# Shaping a minibinder for an archaeal response regulator

The target is an archaeal response regulator: MIEKKRILVVDDDPDILSSLKSILEFKGYMVDTAVNGREAIEKSKSEYYNLALLDIKLPDMEGTDLLTKIHRTTPKMMKVMLTGYPSLENAVKSLNLGADAYIMKPVKPEVLLKTIEEKLREQSEIESMSEEKVREWMETRLKKIRVEG

The starting minibinder is: NDDNRLIVTVEVPKDEFDSLEDVINLLIDMYKLVKRIYGDSVRRLRLSIVYDDSGEEIARFNYDKDKDKVDVSFIKDILYDVLN

Predicted structure:
């Protein structure tokens, strides 16, 4: 009945990988790790992941490049960028290449877990919602929107 | 049938939206929702983010469907402080 969610964690620091894996597995997620972009791409081809945590600084490529190279799936994998080197340029690039969230390091576990829950809920709920229900959901998340056309 | 520009102003509390991270994640969420709701009818989107207490504009993002790209035409300097 309930299908466990699978997360791919991509970071070149093994201590970060181990720490994030432990936190996420404690919450009931299935977790695989990759230490570089090439490994992440290969794993994305052999296994479905609901969400990936992608470090922007990887030894073999920029993590923003990984957004375009990681295997495309249906339902679409959620992609959360982690960065210890934030900049307007890489943030806007991340958005334009399909990132679903952008988090600065050092990562607070409670913020990370909340973000993951929200994006996984979005993946399952918004994709199946009618247009009317999506509008209601959006209005509860935002205080005020003014639209001009 | 020239529905070519959507202007969205989002009012946010200052204490929750005072960093680049906060503003970018709001943009990501708004962009995805606007595209889902308005679909192919939006050729150009301007998203303006303002503080709800002062009305001060802190960011302005533009989307052009022909380029399928968001660019930033304005972002307040205080949001850059976390980048230093």
């Amino acid at each position: 009945m309930i299908e466990k969610k699978r997360i791919l964690v991509v970071d070149d620091d093994p201590d970060i990988l181990s720490s994030l894996k432990s936190i996420l597995e404690f919450k009931g997620y299935m977790v695989d790790t990759a230490v570089n972009g090439r490994e992440a791409i290969e794993k994305s081809k052999s296994e479905y992941y609901n969400l990936a945590l992608l470090d922007i600084k990887l030894p073999d490529m920029e993590g923003t490049d990984l957004l375009t190279k990681i295997h495309r799936t249906t339902p679409k994998m959620m992609k959360v960028m982690l960065t210890g080197y934030p900049s307007l340029e890489n943030a806007v690039k991340s958005l334009n290449l399909g990132a679903d969230a952008y988090i600065m390091k050092p990562v607070k576990p409670e913020v990370l877990l909340k973000t993951i829950e929200e994006k996984l809920r979005e993946q399952s709920e918004i994709e199946s919602m009618s247009e009317e229900k999506v509008r209601e959901w959006m209005e509860t998340r935002l205080k005020k929107i003014r639209v001009e056309g | 049938n020239d529905d070519n520009r959507l202007i969205v102003t989002v009012e946010v509390p200052k204490d929750e939206f005072d960093s680049l991270e906060d503003v970018i994640n709001l943009l990501i969420d708004m962009y995805k929702l606007v595209k889902r709701i308005y679909g192919d009818s939006v050729r150009r989107l301007r998203l303006s983010i303002v503080y709800d207490d002062s009305g001060e504009e802190i960011a302005r993002f533009n989307y052009d469907k022909d380029k399928d790209k968001v660019d930033v035409s304005f972002i307040k300097d205080i949001l850059y402080d976390v980048l230093n």

Every structure and binding outcome here comes from prediction; nothing has been measured.

## Step 1

Problem: The binder changes R to D at position 5, I to T at 7, L to F at 20 and F to I at 74. I7 touches target E148, and L20 target L88. What follows?

Solution: Predicted binding is improved, and this design becomes the reference for further replacements. F20 reaches target A91 and Y102 as well as L88, plausibly covering this hydrophobic patch better, though no replacement is isolated.

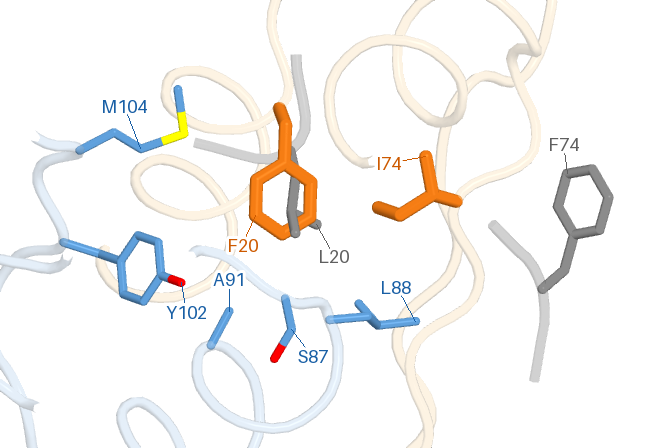
L to F at 20 and F to I at 74 near target L88 and Y102, with old side chains gray, new ones orange and target residues blue. Throughout, dashed lines are the polar contacts of just the one model drawn; only those that persist from model to model count as bonds in the text.

## Step 2

Problem: Binder helix residue L33 meets target M138, while R36 hydrogen-bonds to the target backbone at I126 and M129. What about L to E at position 33 and R to K at 36?

Solution: The pair is a predicted loss. K36 holds no lasting contact, and E33 sits against target V134, W137 and M138. Lost bonds and a charge among nonpolar groups may both contribute.

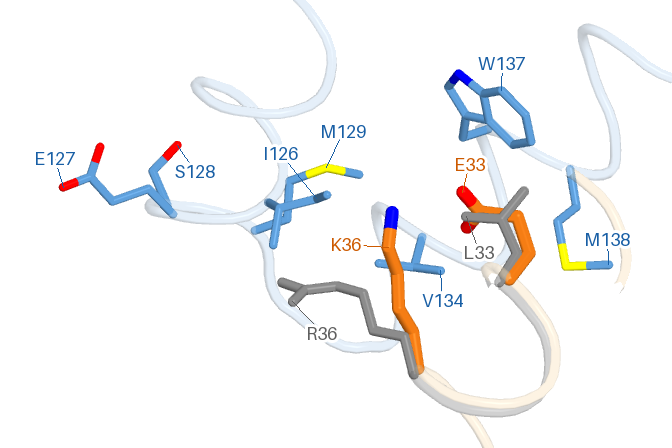
L to E at 33 and R to K at 36, near target I126 and M138.

## Step 3

Problem: Binder helix residue Y31 rests on target L95. Does Y to H at position 31 matter?

Solution: Predicted binding is essentially unchanged, so Y31 stays. Histidine still meets target L95, suggesting a smaller ring suffices.

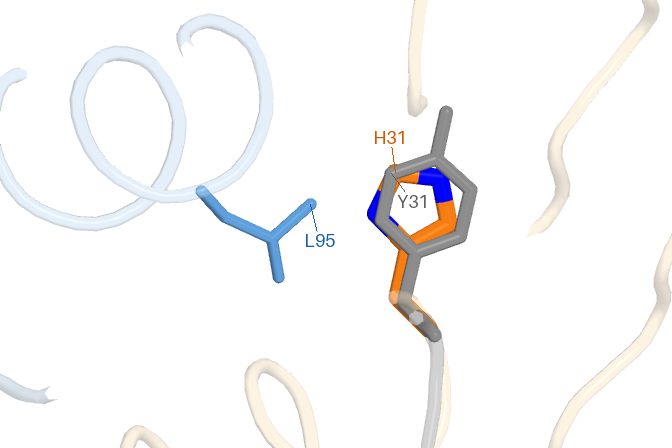
Y to H at 31, beside target L95.

## Step 4

Problem: Binder N25 hydrogen-bonds to the backbone of target Y102; I37 touches target V134 and R135. What comes of N to Q at position 25, I to L at 37 and Y to F at 38?

Solution: A much weaker binder is expected. Yet Q25 adds a bond to the backbone of target D100, and L37 touches more of the target. The contacts leave this loss unexplained.

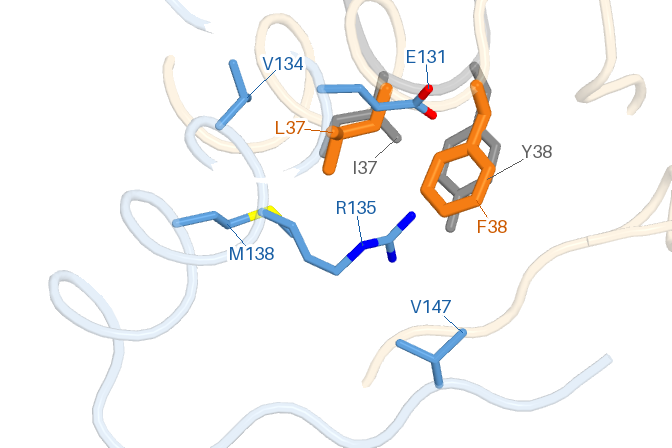
I to L at 37 and Y to F at 38, near target V134 and R135.

## Step 5

Problem: Binder E11 forms a salt bridge with target R146, and D29 with target K119 and R141. Suppose we change E to M at position 11, F to L at 20, D to S at 29 and L to E at 33?

Solution: The predicted loss is large, and the binder cannot be placed reliably. Removing the salt bridges may contribute, as may weakening hydrophobic packing at 20 and 33.

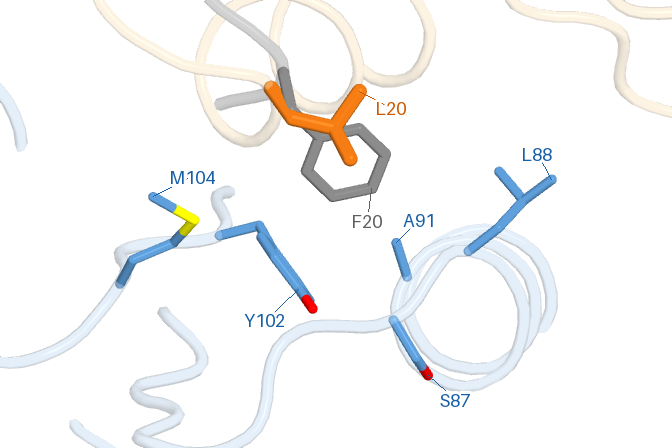
F to L at 20, overlaid on the reference pose near target L88 and Y102.

## Step 6

Problem: Binder N25 engages the target backbone, and D29 target K119 and R141. How do N to Y at position 25 and D to R at 29 fare?

Solution: They are predicted to be severely damaging, and no dependable pose emerges. Arginine probably repels those positive residues, while tyrosine may not reproduce the amide's bond.

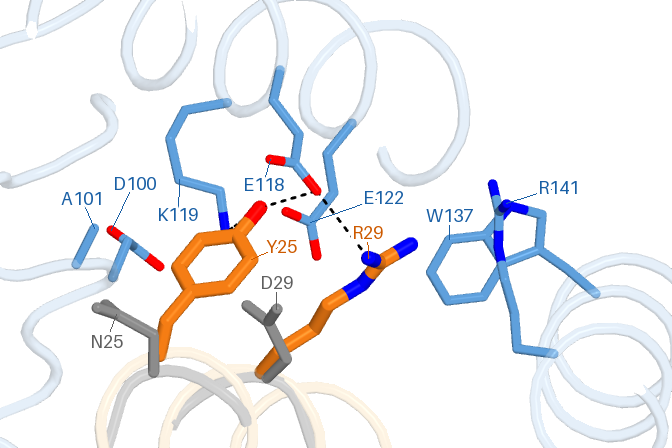
N to Y at 25 and D to R at 29, near target A101, K119 and R141.

## Step 7

Problem: Binder E21 touches target I103 and bonds to the backbone of M104; loop residue I75 has no lasting contact. What do E to Q at position 21 and I to L at 75 bring?

Solution: They bring a predicted gain and join the reference. Q21 keeps the bond, while L75 remains uninvolved. A neutral amide may be easier to bury than a carboxylate, though either replacement could matter.

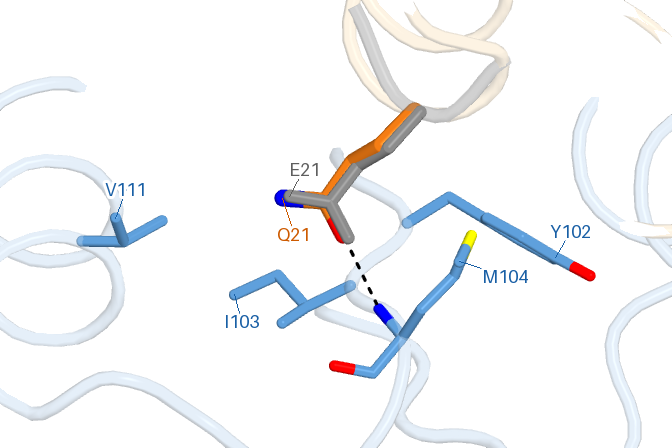
E to Q at 21, beside target I103 and M104.

## Step 8

Problem: Binder Y31 meets target L95, I37 meets target V134, and L79 grazes target L88. What about Y to R at position 31, I to M at 37 and L to M at 79?

Solution: The set is predicted to be tolerated, and the reference stands. R31 adds a hydrogen bond to target N96 and M79 settles against target L88, perhaps offsetting looser contact at 37.

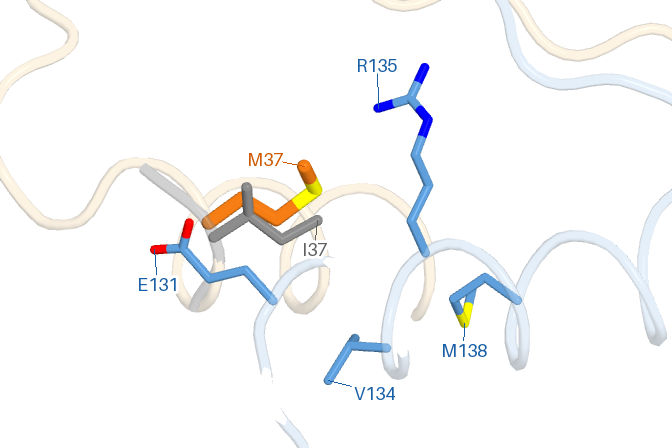
I to M at 37, near target V134 and R135.

## Step 9

Problem: Binder L26 has no regular partner, whereas I37 lies against target V134. Where do L to I at position 26 and I to K at 37 lead?

Solution: Predicted binding is reduced. I26 gains target L142, but K37 leaves target V134 for E131 and sits near R135, where repulsion is a likely cost.

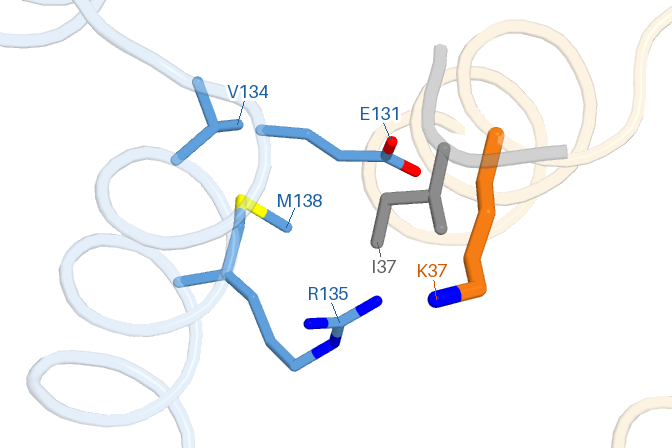
I to K at 37, near target E131 and R135.

## Step 10

Problem: Binder strand residue V70 touches target N96, and loop residue V82 target P86. What happens with V to A at position 70, I to S at 78 and V to G at 82?

Solution: This better predicted binder becomes the reference. The backbone of A70 hydrogen-bonds to target N96, and binder L83 takes over at target P86. Smaller side chains may ease the fit.

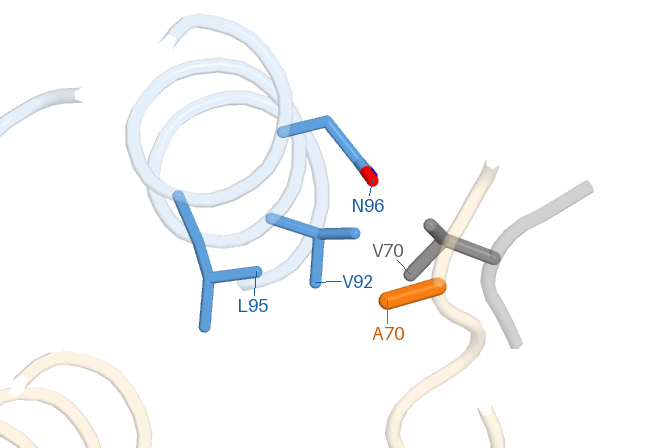
V to A at 70, beside target L95 and N96.

## Step 11

Problem: Binder F20 covers the patch around target A91, D29 pairs with target K119 and R141, and M30 meets target M138 and L142. What of F to L at position 20, D to K at 29, M to L at 30 and I to Y at 74?

Solution: Predicted binding is sharply reduced. K29 pairs with target E118 and E122 but approaches K119, while binder K32 loses its bridge to target E122. Thinner packing at 20 and 30 probably adds to the cost.

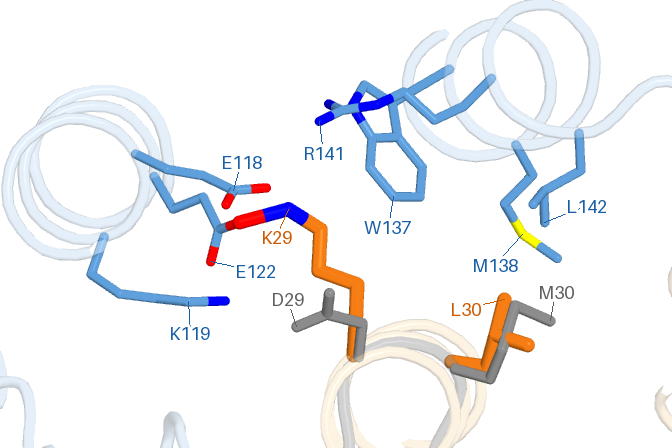
D to K at 29 and M to L at 30, near target K119, E122 and M138.

## Step 12

Problem: Binder F20 touches target A91 and Y102, L27 grazes target L95, and I28 meets target L95, D100 and A101. How about F to M at position 20, L to F at 27 and I to F at 28?

Solution: The result is a far poorer predicted binder. F28 spreads widely, but M20 leaves its patch and binder N25 loses its backbone bond. Added bulk may displace the helix.

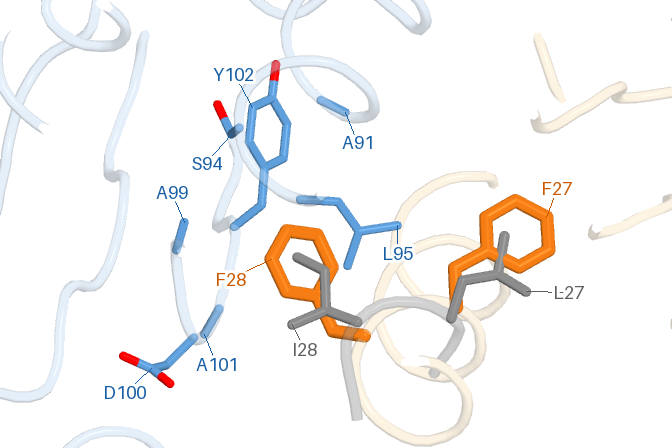
L to F at 27 and I to F at 28, near target L95 and A101.

## Step 13

Problem: Binder L33 rests on target W137 and M138, and R36 bonds to the target backbone. What follows from F to L at position 17, L to M at both 26 and 33, and R to E at 36?

Solution: This is expected to be a weaker binder. Both methionines make hydrophobic contacts, but E36 cannot donate arginine's hydrogen bonds, a plausible cause that echoes step 2.

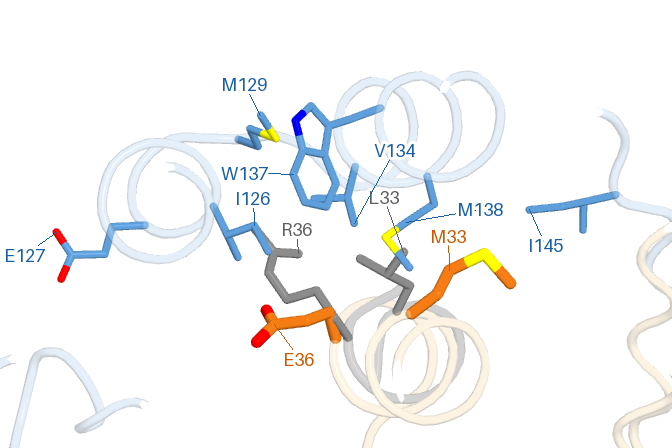
L to M at 33 and R to E at 36, near target I126, M129 and M138.

## Step 14

Problem: Binder strand residue F61 leans on target L95. What does F to L at position 61 do?

Solution: It is predicted to be advantageous and enters the reference. L61 retains that contact, and binder M30 gains target I145. The smaller side chain may let the binder settle more closely.

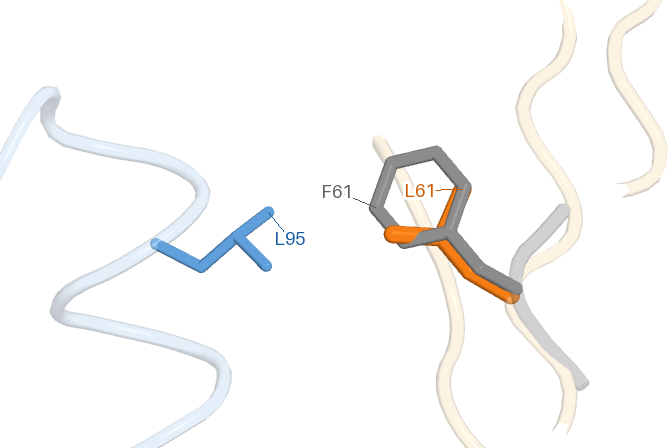
F to L at 61, beside target L95.

## Step 15

Problem: Binder T9 pairs backbones with target R146, N25 engages target Y102, and I37 touches target V134, R135 and M138. What about T to V at position 9, N to S at 25, I to L at 37 and K to A at 69?

Solution: A predicted loss results. S25 keeps the hydrogen bond but stops resting against target Y102, and L37 trades target M138 for E131. Step 4 also alters both positions, so either may be sensitive.

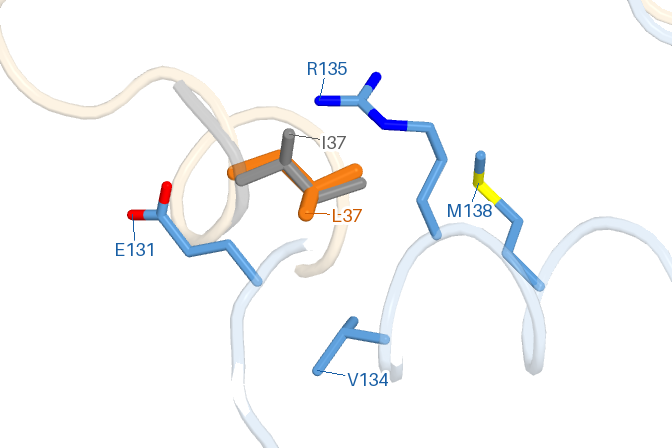
I to L at 37, near target E131 and M138.

## Step 16

Problem: Binder I24 nestles against target A91 and Y102, and Y31 against target L95. How do I to N at position 24 and Y to M at 31 fare?

Solution: Together they are predicted to be highly damaging. Polar N24 only brushes its partners and M31 disengages, so lost hydrophobic packing is the likely reason.

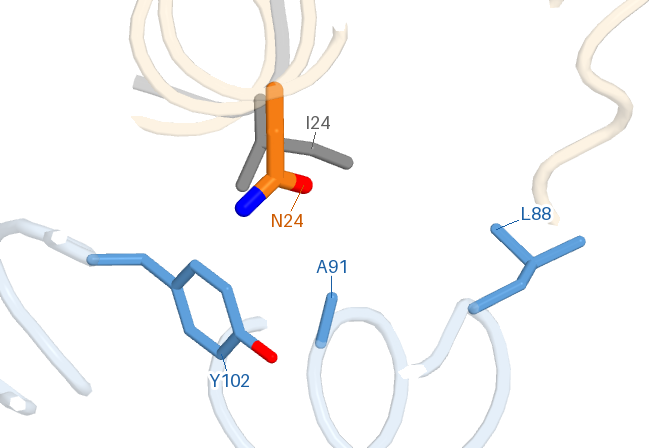
I to N at 24, near target A91 and Y102.

## Step 17

Problem: Binder L33 touches target W137 and M138. What does L to W at position 33 change?

Solution: Predicted binding is about the same, and L33 stays. Tryptophan also reaches target E122, I126 and V134, suggesting spare room with little reward for filling it.

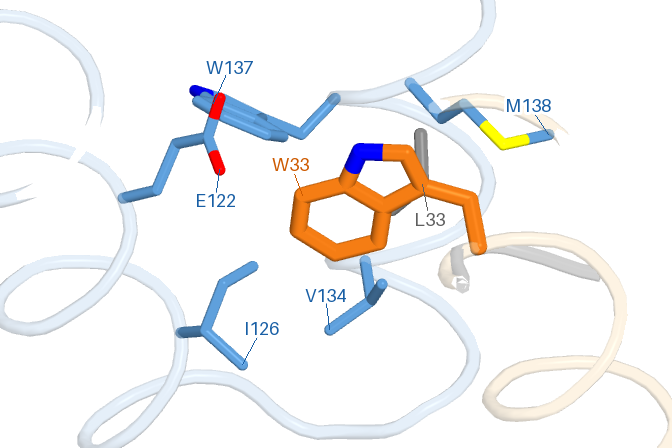
L to W at 33, near target I126, W137 and M138.

## What the target wants

The best design comes from step 14 and is a far better predicted binder than the start: NDDNDLTVTVEVPKDEFDSFQDVINLLIDMYKLVKRIYGDSVRRLRLSIVYDDSGEEIARLNYDKDKDKADVSILKDSLYDGLN

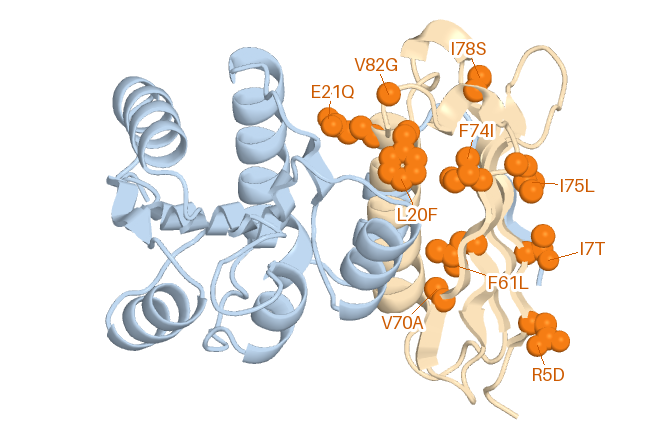
The final complex, with the target pale blue, the binder pale orange and side chains differing from the start as orange spheres.

The predictions favor a binder strand, at positions 7 to 11, paired with the target backbone from K144 to E148, alongside a helix that carries most side-chain contacts. On that helix, aromatic F20 and aliphatic I24 and I28 cover the region around target A91, L95 and Y102, while nonpolar M30, L33 and I37 gather around target M138.

They also favor binder amides at 21 and 25 and arginine at 36 for bonding to the target backbone, and an acid at 29 facing target K119 and R141. Leucine is preferred to phenylalanine at 61, and a small residue may suit 70. Position 31 accepts histidine, and 33 tryptophan.

Mostly from combined replacements, the predictions argue against positive charge at 29 or 37, an acid at 33 or 36, polarity at 24 and extra bulk at 27 and 28. More contacts alone do not ensure stronger predicted binding.